Side-chain changes in a nanobody designed against N-acetylglutamate synthase

Target, N-acetylglutamate synthase from Coriobacteriales: MDDMTDGITFERVTRTDLDDIVGLAQAAWYSPDGLGDLAAGTLDKAGLDGDEREAAARLLATDEVASYLAESTWGMKALLDGQVVGIILTQGTHASAEASAYWEGVGQQAREAAERLLARAREREERATEPSEPVYLDEARATDEMRAEAGLANQPRVLLLVVGEAARGHGLGRRLLARARDHFSRHGAERYWLVTDTDCDWPFYEHLGLERLAERTGAVADAPERYFVYGGRA

Starting nanobody (VHH): EVQLQASGGGLVQPGGSLRLSCAASGITGILPVMSWYRQAPGKQREVVATINLVDYAKYQDSVEGRFTISRDMAKNTVYLQMNSLKPEDTAVYFCNAIGGFHNPREYWGQGTQVTVSS

Predicted structure:
């Protein structure tokens, strides 16, 4: 029981939370100050002006959040003074076709708008950056191999755990994960899992007692040093 | 379910042209990288061209100047315009996509046969 009043409350994620979740994701993934994120770095070289870059970042974050929401079956948000400052999304079973179609539509609209911005930049000049595909392929392959090694295909998983910078120091990651564990347990799961890597705060999971079930070494330049699958008891 | 469906293959004379297309369906997010691969009889599958989010393209040396990869981000579709075709371009062509920026997945399409013969 969290018996300390620090102004944090927790509520279920609903469809109306999209803009707040996108704001957290945009700050974490597409901010110029989020150095080291390959998506942000690629976007920086698209030939966009500052206003266009900000708009594209939000649109791509919207598309990516929609993809997580399409897969999610349960989510919890943390609020501070009425503002969403943290979120966890989980998958216990596949989302319904109706839920997936809704979020696919949200993502498609965002992609169409982002393409218009990128097309205008291409007309002004061609920008060339080294493709990021070696790193994305490396991560995709490593994750598939680790998932197969760990044997967790039918277990629930944490899809996304993000805590806003302004709310650090409240233990929100631990508190959100505890609520996901309770959710998995109430629905009969014995185990759950997640994927992370050395570019994230991976020691957090070991401090919470999760077991490293598989790992792979990054195989290309700019890849994270290692990738992990962690498992926990629900 | 994610599906990549390639089309546009066929039989063509040397010097001819073909346009391949590959549409991804069942994906709820952007495909930051899309590629074309090919596999000739008795050979290993090899990358022909790749294209990223901002339309930066990279080509195998043997096709550069003759092939052009392009994409439509909103439709999650990739194209390969193949000009000045040679018998050595005969192969099964496969599209490939990496889905997602965070927790990416690799997807493969079914192949489409390209035969360059007089």
């Amino acid at each position: 029981m969290d018996d300390m009043t620090d102004g944090i409350t927790f509520e279920r994620v609903t469809r109306t939370d999209l803009d707040d979740i996108v704001g957290l994701a945009q700050a974490a993934w597409y901010s110029p100050d989020g150095l080291g994120d390959l998506a942000a770095g690629t976007l920086d070289k698209a030939g966009l002006d500052g206003d266009e870059r900000e708009a594209a970042a939000r649109l791509l974050a919207t598309d990516e959040v929609a993809s997580y929401l399409a897969e999610s079956t349960w989510g919890m948000k943390a609020l501070l003074d009425g503002q969403v400052v943290g979120i966890i999304l989980t998958q216990g079973t596949h989302a319904s076709a109706e839920a997936s179609a809704y979020w696919e539509g949200v993502g498609q609209q965002a992609r169409e708008a982002a393409e218009r911005l990128l097309a205008r930049a291409r007309e002004r000049e061609e920008r060339a950056t080294e493709p990021s595909e070696p790193v994305y392929l490396d991560e995709a392959r490593a994750t598939d191999e680790m998932r197969a090694e760990a044997g967790l295909a039918n277990q629930p998983r944490v899809l996304l755990l993000v805590v806003g910078e302004a709310a650090r120091g409240h233990g929100l990651g631990r508190r959100l994960l505890a609520r996901a564990r309770d959710h998995f347990s109430r629905h009969g799961a014995e185990r759950y899992w997640l994927v992370t890597d050395t570019d994230c705060d991976w020691p957090f999971y070991e401090h919470l007692g999760l077991e490293r079930l598989a790992e792979r070494t990054g195989a290309v330049a700019d890849a994270p040093e290692r990738y992990f699958v962690y498992g926990g008891r629900a | 379910e994610v599906q990549l469906q390639a089309s546009g293959g066929g039989l063509v004379q040397p010097g001819g042209s073909l346009r391949l297309s590959c549409a991804a369906s069942g994906i709820t997010g952007i495909l930051p990288v899309m590629s074309w691969y090919r596999q000739a009889p008795g050979k290993q599958r090899e990358v022909v061209a790749t294209i990223n989010l901002v339309d930066y393209a990279k080509y195998q040396d043997s096709v550069e100047g003759r092939f052009t990869i392009s994409r439509d981000m909103a439709k999650n579709t990739v194209y390969l315009q193949m000009n000045s075709l040679k018998p050595e371009d005969t192969a099964v062509y496969f599209c490939n996509a990496i889905g997602g920026f965070h927790n990416p997945r690799e997807y493969w399409g079914q192949g489409t046969q390209v035969t360059v013969s007089s």

The site is largely helical and includes a target loop at R127–S132. In the starting model, the binder's CDR1 touches target D63, S67 and Y136, while CDR2 lies against T42, A46 and the loop. CDR3 reaches target W29, E64 and Y68, along with the helix bearing Y136 and R141. Residues are numbered sequentially along each chain, without an antibody scheme. All structures and binding outcomes here are computer predictions, and none has been measured. Each variant is compared with the parent sequence, meaning the best design up to that point.

I98R, in CDR3, is predicted to weaken binding greatly. Binder I98 rests against target Y136 and L137, and a charged group plausibly suits this hydrophobic patch poorly. The variant cannot be placed reliably on the target, so the arginine's contacts are unknown. The change is dropped.

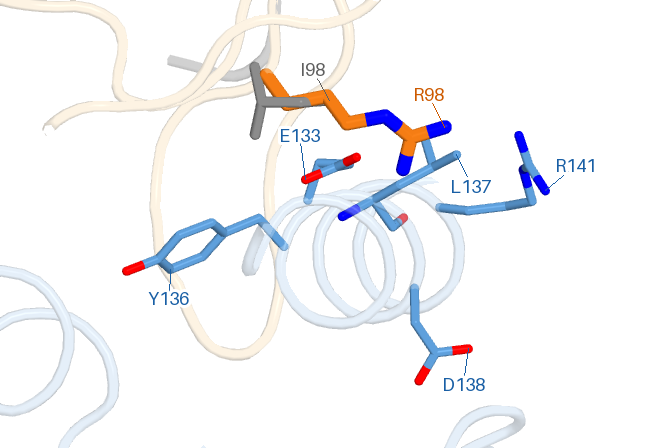
I98R overlaid on the parent pose near target Y136, L137 and R141, with the old side chain gray, the new one orange and target residues blue. Here and below, any dashes link polar atoms that lie close in one sampled model; the text counts only contacts that most of the models share.

I30W, in CDR1, leaves predicted binding about the same. Both residues form a backbone hydrogen bond to target D63, and the tryptophan also packs against L60, D63, R111 and A114. The added contact brings no evident benefit, and the parent sequence stands.

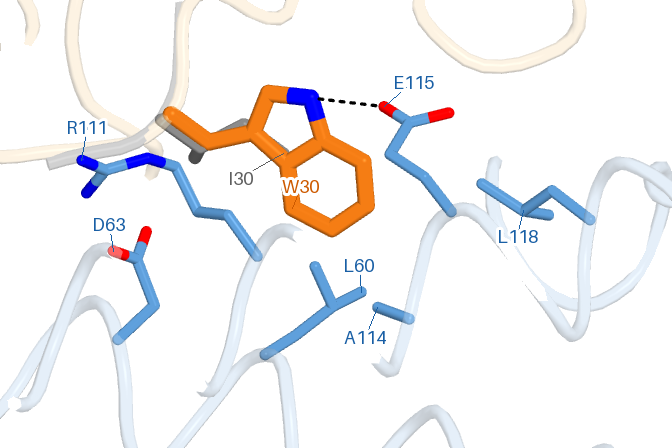
I30W beside target L60, D63, R111 and A114.

With P32Y, also in CDR1, binding is expected to weaken. The proline lies against target Y136, whereas the tyrosine only grazes L38. Binder F101 and P104 lose contact with Y136 too, suggesting that the compact proline helps arrange both loops around that ring. P32 is retained.

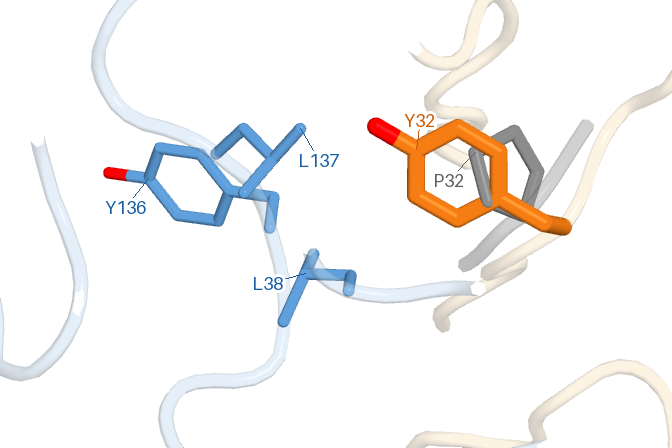
P32Y with target L38, Y136 and L137.

The neighboring change V33I is predicted to strengthen binding. Isoleucine meets the same target residues as valine, E133 and Y136, and its extra carbon may fill the space more closely. In the binder framework, A74 gains a backbone hydrogen bond to target R111. This variant becomes the parent sequence.

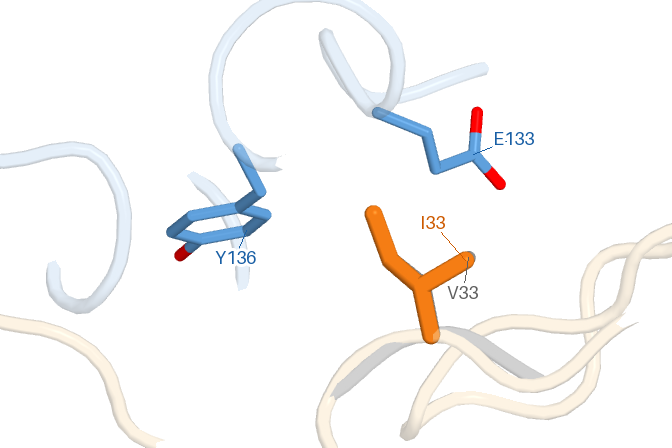
V33I against target E133 and Y136.

G26D, in CDR1, sharply weakens modelled binding. The glycine only brushes target E104, and the aspartate finds no stable partner. Binder A74 loses its hydrogen bond to target R111, although contacts appear elsewhere, including a hydrogen bond from binder Y37 to target R141. Repulsion from E104 or loss of glycine's backbone freedom could be responsible, but the contacts do not settle this. G26 stays.

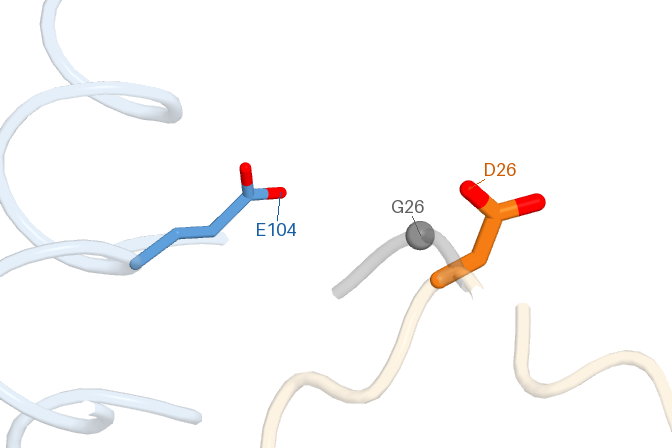
G26D near target E104.

For G100R, in CDR3, the prediction is stronger binding. Where glycine has no lasting contact, arginine lies along target E64 and Y68, hydrogen bonds to S67 and forms a salt bridge with E71. A long, positive side chain appears well matched to this acidic surface. Next door, binder F101 trades contact with target E64 for T42. The change is carried forward alongside V33I.

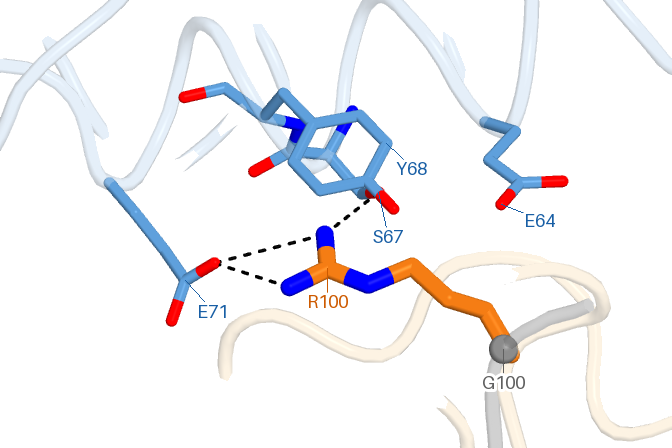
G100R among target E64, S67, Y68 and E71.

Made together, I30L in CDR1 and V54I in CDR2 are predicted to strengthen binding. Binder L30 keeps the parent's backbone hydrogen bond to target D63 and its contact with R111. Binder I54 reaches target T42 and K45 as well as A46, which valine already touches. Elsewhere, binder L53 gains target L60, and binder T28 takes over target S67 and A70 from binder I27, which also loses target E71. Neither change can be credited alone, and both enter the parent sequence.

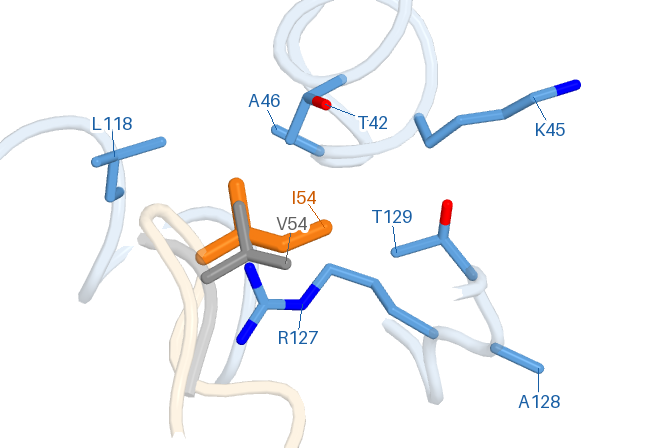
V54I with target T42, K45 and A46.

I54L makes no appreciable difference to computed binding. Leucine keeps target K45 and A46 but exchanges T42 for L118 and T129, while binder L53 loses target L60. The two sets of contacts seem roughly equivalent, and the parent sequence keeps I54.

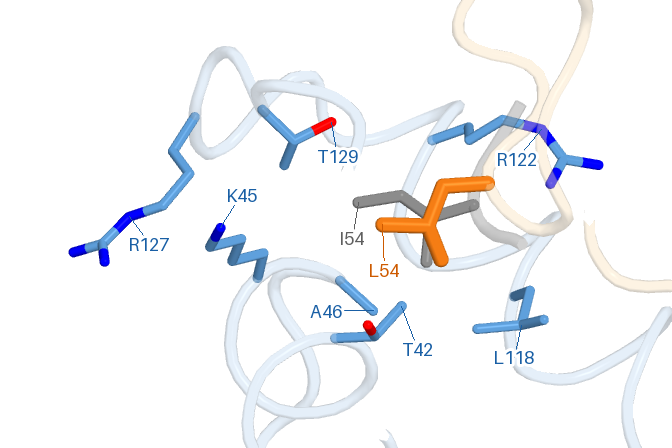
I54L amid target T42, K45, A46, L118 and T129.

Combining Y56R in CDR2 with the reversion R100G is predicted to weaken binding considerably. Binder R56 still meets target A128 and T129 but loses P131. Glycine at 100 gives up the salt bridge to target E71, the hydrogen bond to S67 and the packing against Y68. The earlier G100R result suggests that this loss contributes, though the share due to Y56R is unresolved. Neither change is kept.

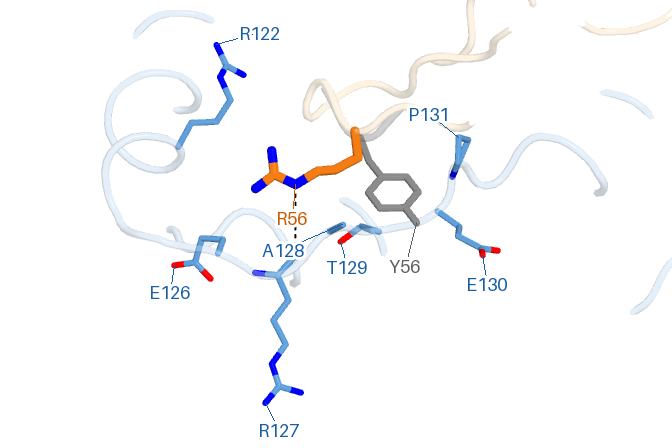
Y56R beside target A128, T129, E130 and P131.

P104W, in CDR3, produces a large drop in predicted binding. Tryptophan preserves the proline's contacts with target Y136, E139 and A140 and adds a hydrogen bond to E139, so local contacts do not explain the result. Farther away, binder R100 gains polar contacts, but binder M73 loses its backbone hydrogen bonds to target R111 and E115, and binder L53 leaves target L60. The bulky ring may shift the nanobody, or proline may be needed to shape the loop. P104 remains.

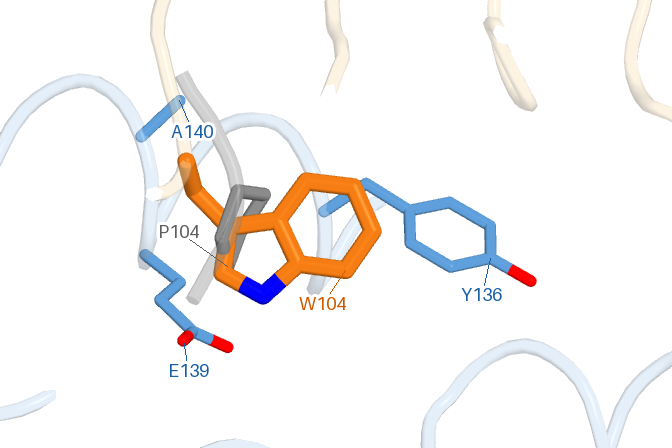
P104W against target Y136, E139 and A140.

After Y56T, expected binding is essentially unchanged. The tyrosine lies across target A128, T129 and P131, whereas threonine only skims this loop. The aromatic contact therefore appears to contribute little. The parent sequence is unaltered.

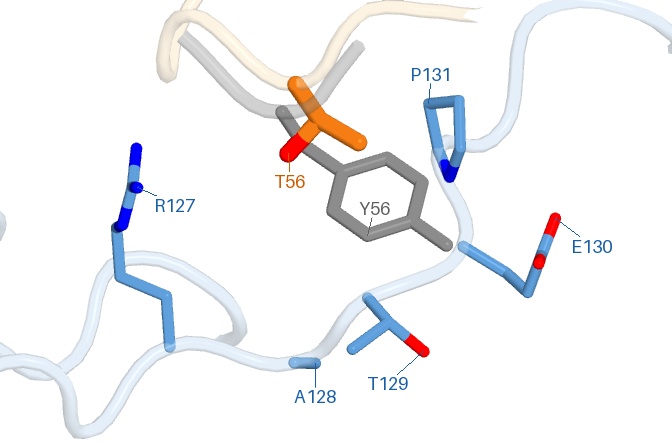
Y56T along the target loop from R127 to P131.

I54T is predicted to bind about as well as the parent sequence. Threonine retains only target A46, giving up T42 and K45, and binder L53 again loses target L60. The wider reach of isoleucine thus seems dispensable in this background, although I54 stays in place.

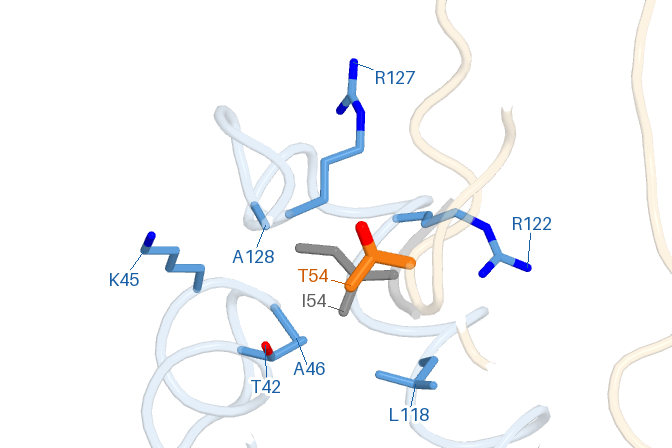
I54T near target T42, K45 and A46.

The pair L30F and P104G is predicted to weaken binding severely. In the parent, binder L30 contacts target D63 and R111, and binder P104 sits against target Y136, E139 and A140. No dependable arrangement emerges for the variant. Since tryptophan is tolerated at 30 in an earlier background, a loosened CDR3 is a plausible cause, but the two effects are not separated. Both changes are discarded.

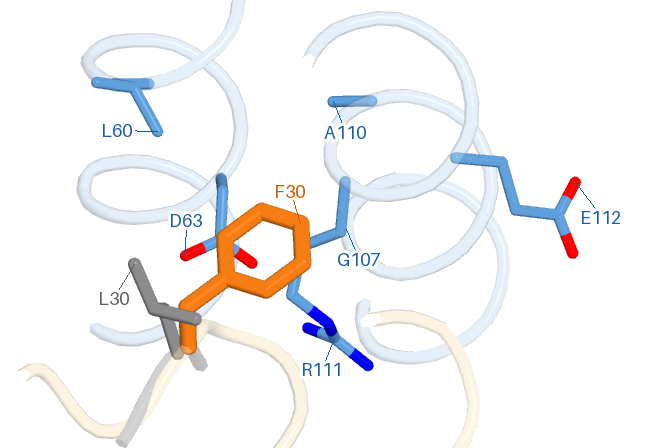
L30F superimposed on the parent pose, with target L60, D63 and R111.

L30Q together with I33G gives much weaker binding in the model. Glutamine introduces a polar amide where leucine meets target R111, and glycine removes the side chain that touches target E133 and Y136. Either could undermine CDR1 packing, but the complex is too uncertain for new contacts to be read. The variant is set aside.

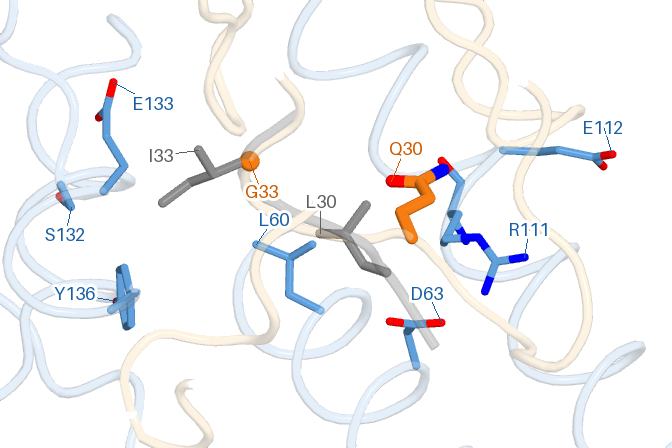
L30Q and I33G placed on the parent pose, with target D63, R111, E133 and Y136.

The best design overall carries I30L, V33I, V54I and G100R. Its interface is modelled with confidence, and it is predicted to bind far more strongly than the starting nanobody.

Final sequence: EVQLQASGGGLVQPGGSLRLSCAASGITGLLPIMSWYRQAPGKQREVVATINLIDYAKYQDSVEGRFTISRDMAKNTVYLQMNSLKPEDTAVYFCNAIGRFHNPREYWGQGTQVTVSS

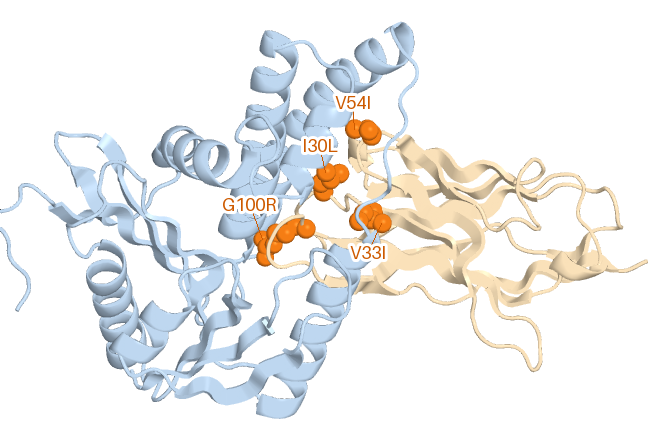
The final complex, with the target pale blue, the binder pale orange and side chains that differ from the start as orange spheres.

Against this target, the predictions favor a long, positive side chain at binder position 100, facing target E64 and E71, and compact hydrophobic residues near target Y136: isoleucine at binder 33 and 98, and proline at 32 and 104. Leucine at 30 and isoleucine at 54 are favored as a pair, although 54 also accepts leucine or threonine, and 56 accepts threonine. The modelled interface further includes hydrogen bonds from binder H102 to target D37, E64 and Y68, and salt bridges from binder D55, K58, R105 and E106 to target R122, E130, D144 and R141, respectively. No variant tests these positions. The predictions disfavor arginine at binder 98, aspartate at 26 and large aromatic rings in place of either proline. Glycine at 33, 100 or 104 also looks unfavorable, though for 33 and 104 the evidence comes only from paired changes.